Substitutions in a minibinder against a Uma2 family endonuclease

Target, a Uma2 family endonuclease from Acidobacteriota: MVITQSFVTEEELLHMPDDGYRYELIEGELRQMVPTGFDHGRYTGKLHGLLMIHVLAHKLGDVLAAETGFVIARTPDGRATVRAADIAFVARGRVPADADTTKYLELAPDLVAETLSPSDTAVEVEEKIPSWLKAGVRLALTLNPASRSVTLYRSLTDITRLTDKDELDLSDAVPGFRCRVSEIFD

Starting binder, 65 residues: MRRLSYEELSREERAELREFMRRQYPELIEALGEDVPPIDTEEEAEEFFEWLRRNSPEFYRGLFR

Predicted complex (target, then binder):
Amino acid sequence: MVITQSFVTEEELLHMPDDGYRYELIEGELRQMVPTGFDHGRYTGKLHGLLMIHVLAHKLGDVLAAETGFVIARTPDGRATVRAADIAFVARGRVPADADTTKYLELAPDLVAETLSPSDTAVEVEEKIPSWLKAGVRLALTLNPASRSVTLYRSLTDITRLTDKDELDLSDAVPGFRCRVSEIFD
Amino acid sequence: MRRLSYEELSREERAELREFMRRQYPELIEALGEDVPPIDTEEEAEEFFEWLRRNSPEFYRGLFR
């Protein structure tokens, strides 16, 4: 029997040639991400813009997009999980002064947002949110353009669904940030 | 992965984005400073997004995933 190494390291992922796709690592296994359409980017971009304006105005930290991955877990034998959220927020002071910011940081953001698309499966969605929360993300949320709703996860058992009529309050992770859900989807 | 830009949007998509950003204008000044260009007309909005791309590229990129 020939035993072969099948896992990919986060360093190998970082240096992969650009083939036009985005990838994540799940316990050393490479996962190719499905490209998204304009509607996915439209609504993601609106929330990103609202967050960026607030964060810049109050000097709260960094708002990051889907090209930025984070090492959020390792197995006992060292296989990494690297995920990128559609939107992430990292509060000021959380990036160590001596960190090599040209690499994937080994930290969980304070906030992540994932915009659902028609190509997402229930399994993929049900894997991503628990993974972020287990890593220590303070607030995770999904944007659902089809139903014009936002689901806010403080934990797997503390879940709030919001619709067009509701206010989205992210202040637990992004100090002072609130918006109307309709501002994202209109 | 290929990223969209303001120039790649349709006229209707540009109008939607312009109105979204115009509604944020007071906060844009607080976030980006007094040099933020006006966003009242189609031509002004075109100049605003060019200015944003140069002066806050991560903000610009986040709008066009």
């Amino acid at each position: 029997m020939v035993i072969t190494q099948s896992f990919v390291t986060e360093e190998e992922l970082l240096h992969m040639p650009d083939d036009g796709y985005r990838y994540e690592l799940i316990e050393g296994e490479l996962r190719q991400m499905v490209p998204t359409g304009f509607d996915h980017g439209r609504y993601t971009g609106k929330l990103h813009g609202l967050l960026m304006i607030h964060v810049l105005a109050h000097k709260l930290g960094d708002v990051l997009a889907a090209e930025t991955g984070f090492v959020i877990a390792r197995t006992p034998d060292g296989r990494a999980t690297v995920r990128a959220a559609d939107i992430a927020f990292v509060a000021r002071g959380r990036v160590p002064a001596d960190a090599d910011t040209t690499k994937y940081l080994e930290l969980a953001p304070d906030l992540v947002a994932e915009t659902l698309s028609p190509s997402d499966t229930a399994v993929e969605v049900e894997e991503k949110i628990p993974s972020w929360l287990k890593a220590g993300v303070r607030l995770a949320l999904t944007l659902n353009p089809a139903s014009r709703s936002v689901t806010l996860y403080r934990s797997l058992t503390d879940i709030t669904r919001l619709t067009d009529k509701d206010e989205l309050d992210l202040s637990d992770a992004v100090p002072g940030f609130r918006c109307r859900v309709s501002e994202i989807f209109d | 992965m290929r990223r969209l830009s303001y120039e790649e949007l349709s006229r209707e998509e540009r109008a939607e984005l312009r109105e979204f950003m115009r509604r944020q204008y007071p906060e844009l000044i607080e976030a980006l400073g007094e040099d933020v260009p006006p966003i009242d007309t189609e031509e002004e909005a075109e100049e605003f997004f060019e200015w944003l791309r140069r002066n806050s590229p991560e903000f610009y990129r986040g709008l066009f995933r």

The site lay mainly along the target's helical stretch from Phe38 to His58, with Glu183 and Asp186 nearby. It offered charged side chains at Arg42 and Lys46, small glycines at 41, 45 and 49, and a hydrophobic surface around Leu50, Met52, Ile53 and Leu56. The binder faced it chiefly with helices 1 and 3. All structures and binding effects here came from computer prediction, not from experiment. Each step altered the parent sequence, meaning the best design up to that point.

Step 1 changed binder Met1 to Asn and Glu16 to Asn. Met1 had made a backbone hydrogen bond to target Gly20, and Glu16 had formed salt bridges with target Arg42 and Lys46. The pair amounted to a large downgrade in predicted binding. The variant found no reliable placement on the target, plausibly because neutral Asn could not balance those positive charges. The parent sequence stayed.

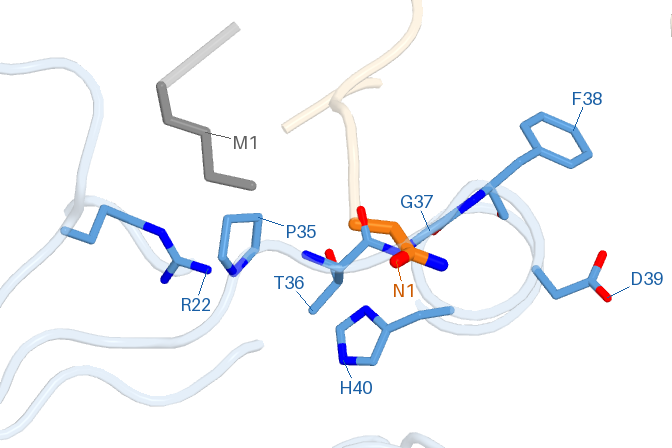
Met1 to Asn overlaid on the parent pose near target Arg22 and Phe38, with the old side chain gray, the new one orange and target residues blue. Here and below, any dashes link polar atoms that lie close in one sampled model; the text goes by what most predictions agree on, which may be fewer bonds.

Step 2 changed Phe20 to Met and Leu63 to Phe. Phe20 had rested against target Lys46 and Leu50, while Leu63 had grazed Gly41, Gly45, His48 and Gly49. Carrying both, the binder was predicted to be far weaker than the parent sequence, and they were dropped. Its position became uncertain. Helix 1 may have missed its aromatic ring, or a new ring may have crowded the target's glycines.

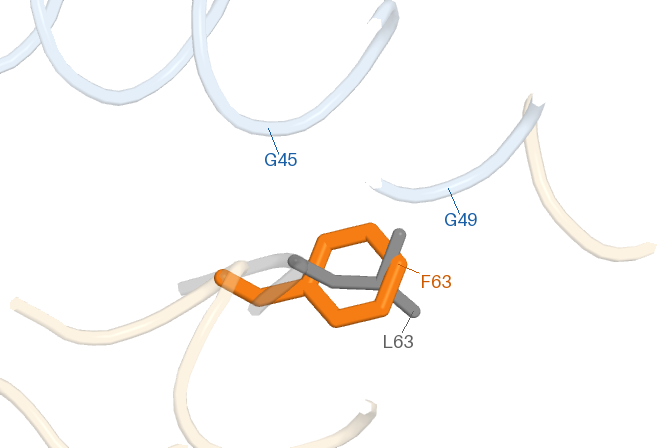
Leu63 to Phe beside target Gly45 and Gly49.

Step 3 changed Met1 to Ser and Ala31 to Ser. Met1 had bonded to target Gly20, and Ala31 had nestled among target Ile53, Leu56 and Ala57. The computed effect on binding was negative, so neither was kept. Ser31 retained the same neighbours, but Ser1 only brushed target Arg22. Binder Arg61 lost its salt bridge to target Glu67, while binder Arg65 gained contact with target Ala65. A hydroxyl in a hydrophobic niche was one possible cost.

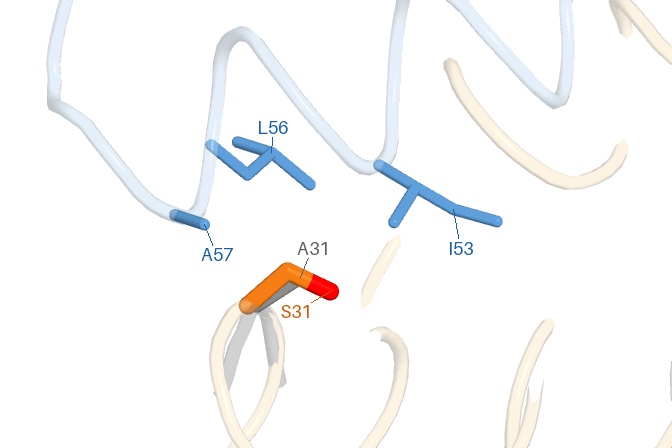
Ala31 to Ser among target Ile53, Leu56 and Ala57.

Step 4 changed Glu13, which had leaned on target Phe38, to Trp, and Ala31, in its niche by target Ile53, to Ile. With these made, the binder was expected to bind much worse, and the parent sequence stood. No dependable complex emerged. Both replacements added bulk, which may have held helix 1 away from the target.

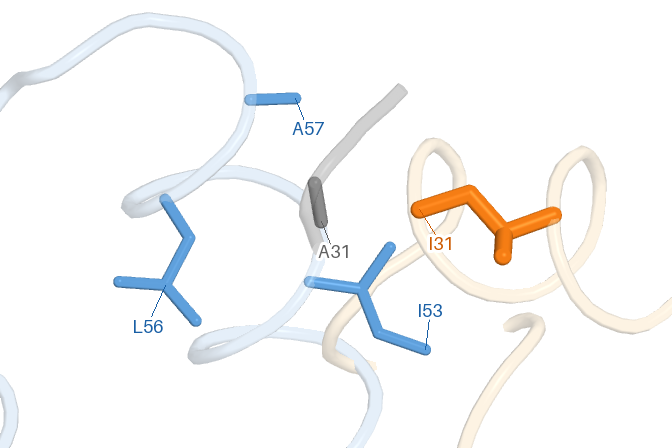
Ala31 to Ile overlaid on the parent pose at target Ile53, Leu56 and Ala57.

Step 5 changed Arg3 to Gly and Leu9 to Phe. These loop residues had made only glancing contact with target Glu67 and Phe38, respectively. The modelled outcome was a steep decline in binding, with no settled docking position, and the pair was discarded. Such light contacts did not explain so large a loss.

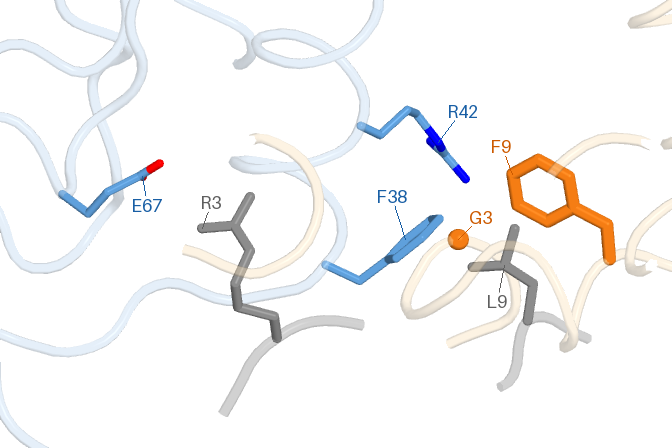
Arg3 to Gly and Leu9 to Phe overlaid on the parent pose near target Phe38, Arg42 and Glu67.

Step 6 changed Phe20 to Leu, Gln24 to Glu, Glu27 to Asn and Leu32 to Glu. Phe20 had covered target Lys46 and Leu50, and Gln24 had lain against Ile53. Glu27 and Leu32 had skimmed Ile53 and Leu56, respectively. The set ranked as a major downgrade in predicted binding and was abandoned. The complex was unresolved. Losing the ring and adding acids beside hydrophobic residues were both plausible causes.

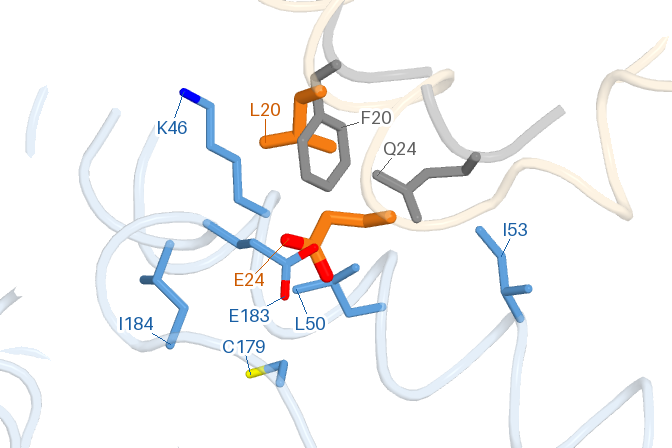
Gln24 to Glu and Phe20 to Leu overlaid on the parent pose near target Lys46, Leu50 and Ile53.

Step 7 changed Ala31 to Val and Leu63 to Gln. Ala31 had fitted against target Ile53, Leu56 and Ala57, and Leu63 had lightly covered the glycines. With both, the binder was predicted to be much weaker than the parent sequence, which remained. Its placement was unreliable. Val, like Ile earlier, may have been too wide for the niche, though the polar Gln63 could equally have been responsible.

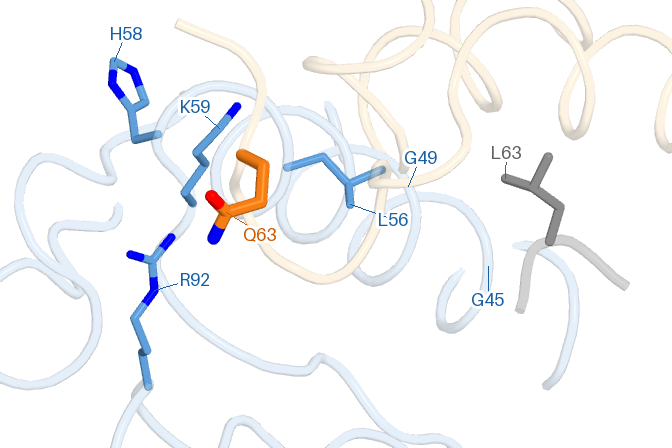
Leu63 to Gln overlaid on the parent pose near target Gly45, Gly49 and Leu56.

Step 8 changed Gly62 to Met and Arg65 to Tyr. Gly62 had just reached target Gly45 and His48. Arg65 had touched target Thr44 and paired with Asp86, but sat near the similarly charged Arg22. The predicted effect was strongly negative, and both were rejected. Yet Met62 packed against target His48, Met52, Val63 and Leu64, and Tyr65 lay against Arg22 and hydrogen-bonded to it. These gains did not account for the result; perhaps a side chain at 62 disturbed the seating of helix 3.

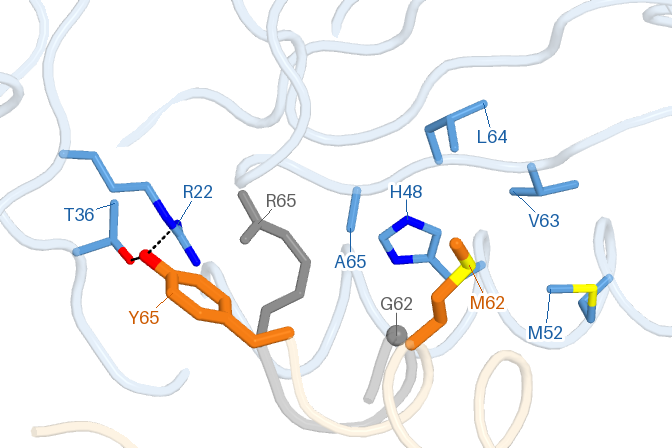
Arg65 to Tyr and Gly62 to Met near target Arg22, His48, Met52, Val63 and Leu64.

Step 9 changed Met1 to Leu, Glu58 to Val, Phe59 to Lys and Arg65 to His. Met1 and Arg65 had held the terminal contacts already described. Glu58 had brushed target His48, Met52 and Val63, and Phe59 had pressed on Gly49, Met52 and Ile53. So altered, the binder was expected to bind far worse, and the set was not retained. No credible arrangement was found. Putting charged Lys on a hydrophobic patch was a likely contributor.

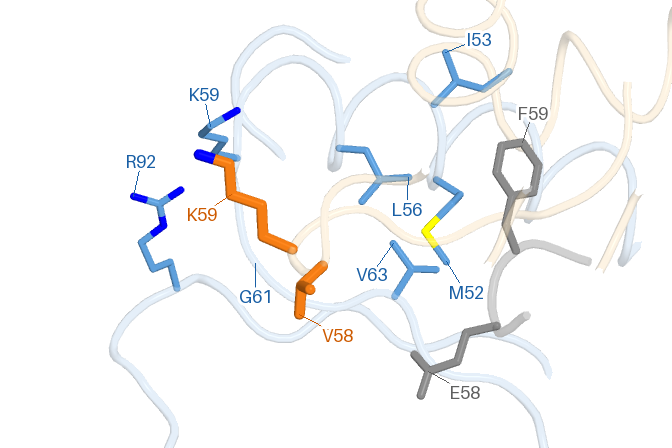
Phe59 to Lys and Glu58 to Val overlaid on the parent pose near target Met52, Ile53 and Val63.

Step 10 changed Glu13 to Ile and Glu16 to Tyr. Glu13 had contacted target Phe38, and Glu16 had bridged Arg42 and Lys46. The computed outcome was a sharp decline in binding, leaving the parent sequence in place. The binder again lacked a clear position. As in step 1, residue 16 had lost its charge, suggesting that the basic pair needed an acidic partner.

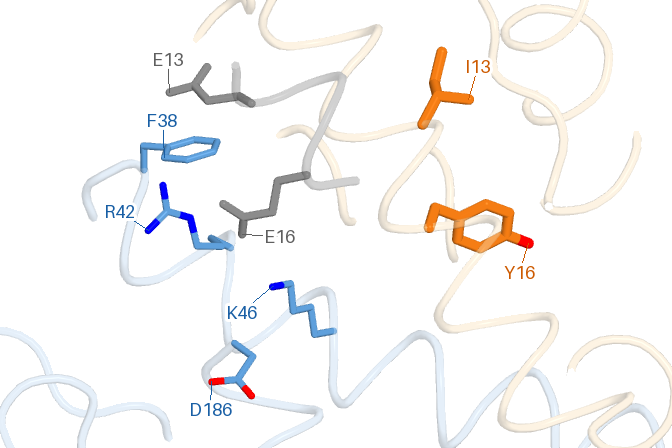
Glu16 to Tyr and Glu13 to Ile overlaid on the parent pose near target Phe38, Arg42 and Lys46.

Step 11 changed Leu32 to Met and Gly62 to Glu. Leu32 had grazed target Leu56, and Gly62 had lain at the edge of Gly45 and His48. This was a large downgrade in modelled binding and went no further. The docking was indeterminate. Leu to Met is usually mild, so suspicion fell more on the side chain added at 62.

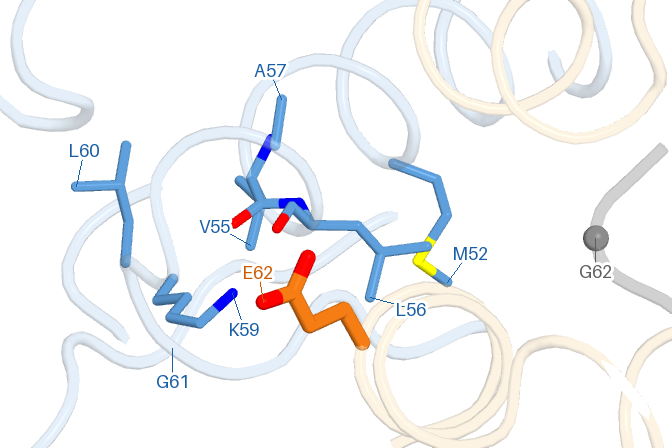
Gly62 to Glu overlaid on the parent pose near target Met52, Val55 and Leu56.

Step 12 changed Glu8 to Gly and Glu27 to Arg. Glu8 had no lasting target contact, and Glu27 had only skimmed Ile53. Carrying both, the binder was predicted to be stronger, and it became the parent sequence. Arg27 packed against target Ile53, and binder Gln24 gained contact with Leu50. Arginine's long aliphatic stem probably suited this surface, although Gly8, still out of contact, may have helped indirectly.

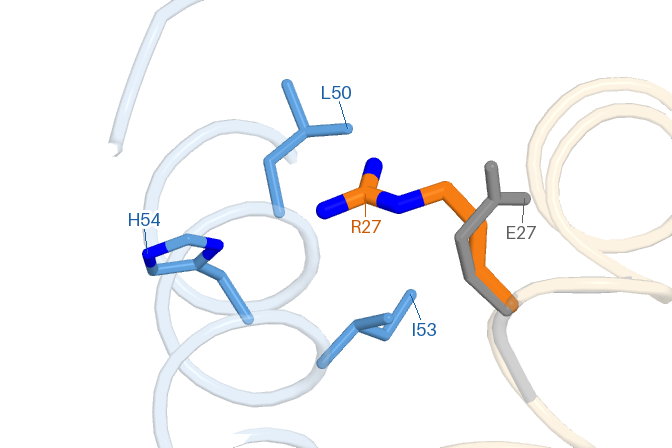
Glu27 to Arg beside target Leu50, Ile53 and His54.

Step 13 changed Leu4 to Asn, Glu16 to Asp, Ile39 to Leu and Phe59 to Leu. Leu4 and Ile39 had made no consistent contact. Glu16 had paired with target Arg42 and Lys46, and Phe59 had covered Gly49, Met52 and Ile53. The effect on predicted binding was positive, and all four entered the parent sequence. Asp16 kept the salt bridges, though not the packing on Lys46, and Leu59 covered the same patch. Binder Arg27 traded Ile53 for a salt bridge with target Glu183, and Arg65 gained packing on Thr44. Preserving charge at 16 and hydrophobicity at 59 probably mattered, but no single substitution could be credited.

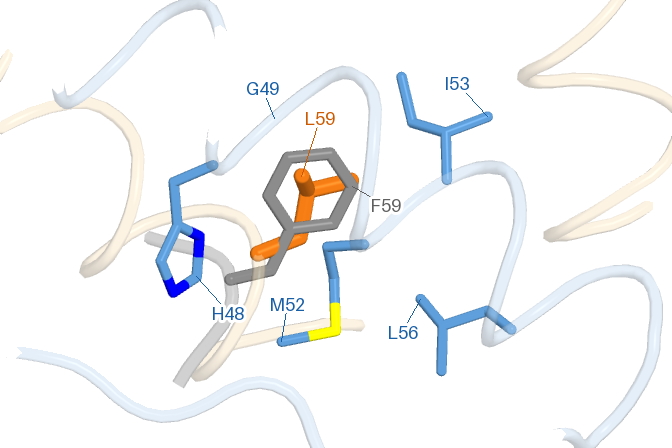
Phe59 to Leu against target Gly49, Met52 and Ile53.

Step 14 changed binder Arg53 to Glu and Arg65 to Gly. Arg53, on helix 2, had no regular target contact. Arg65 by then touched target Thr44 and Ala65 and paired with Glu67, while still close to Arg22. With these made, the binder was expected to bind better, and both were carried forward. Glu53 stayed clear of the target, and Gly65 lightly touched Gly41, Thr44 and Gly45. Relief from repulsion may have outweighed the lost salt bridge. Tyr and His had also removed that charge in poorer variants, so small size may have counted too.

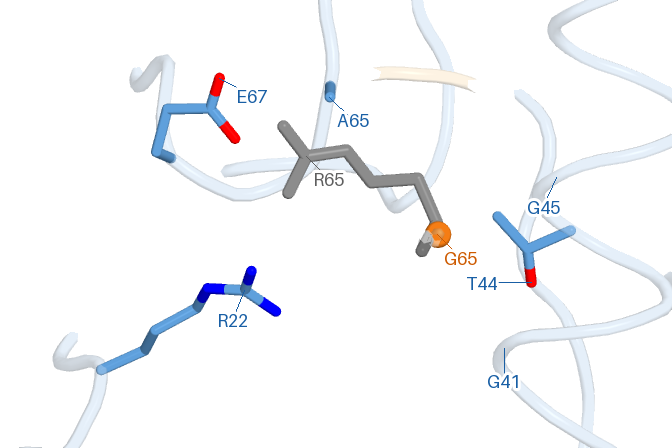
Arg65 to Gly near target Arg22, Gly41, Thr44, Gly45 and Glu67.

Step 15 changed Glu13 to Gln and Leu63 to Ile. Glu13 had rested on target Phe38, and Leu63 had brushed Gly41, Gly45 and Gly49. The predicted outcome was a large decline, and the parent sequence was retained. Gln13 still met Phe38, and Ile63 grazed the same glycines plus His48, so contacts offered little explanation. Lost charge near target Arg42, or Ile's poorer fit in a helix, might have contributed.

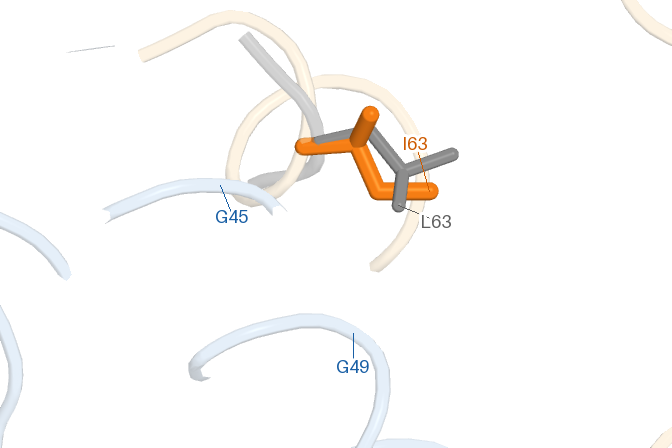
Leu63 to Ile beside target Gly45 and Gly49.

Step 16 changed Glu30 to Met and Gly62 to Tyr. Glu30 had lain against target Ala57, and Gly62 had just touched Gly45 and His48. The pair was a severe downgrade in computed binding and was set aside. Met30 merely brushed target His58, Tyr62 packed on Met52, and binder Arg27 lost its salt bridge to Glu183. Bulk at 62 may again have shifted the binder.

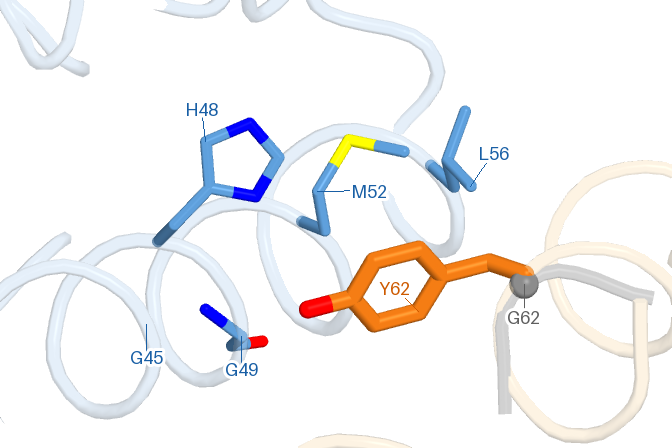
Gly62 to Tyr near target Gly45, His48, Gly49 and Met52, with the earlier binder overlaid on the new pose.

The best design overall came from step 14 and held the substitutions of steps 12, 13 and 14. It had a confidently modelled interface and was predicted to bind far better than the starting design.

Its sequence was: MRRNSYEGLSREERADLREFMRRQYPRLIEALGEDVPPLDTEEEAEEFFEWLERNSPELYRGLFG

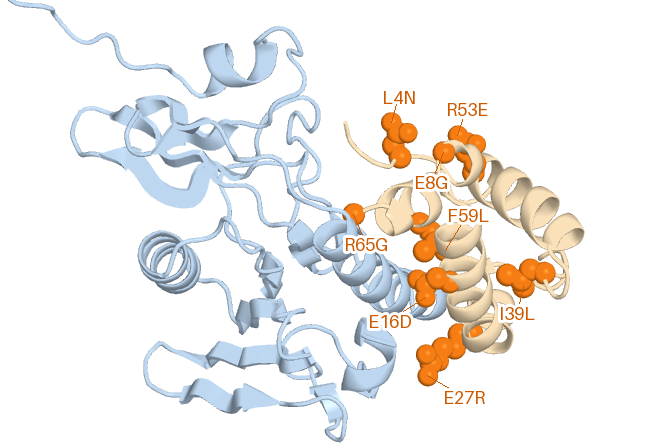
The whole final complex, with the target pale blue, the binder pale orange and side chains differing from the start as orange spheres.

Because substitutions always came in groups, the preferences at single positions remained inferences. The predictions favored an acid at binder position 16, Asp or Glu, facing target Arg42 and Lys46, and Arg27 within reach of Glu183. They favored nonpolar cover for the target's hydrophobic surface: Phe20 on Leu50, Leu28 on Ile53, a small Ala31 among Ile53, Leu56 and Ala57, and Leu or Phe at 59 on Gly49, Met52 and Ile53. Binder Glu13, Gln24 and Glu30 completed the interface at target Phe38, Ile53 and Ala57. Along the target's glycines, the preferred binder residues were Gly62, Leu63 and Gly65.

The predictions disfavored variants with a neutral residue at 16, Lys at 59, anything larger than Ala at 31 or any side chain at 62, as well as every replacement tried for Glu13, Phe20 or Leu63. Overall they favored matched charges and a close fit over extra contacts gained through bulk.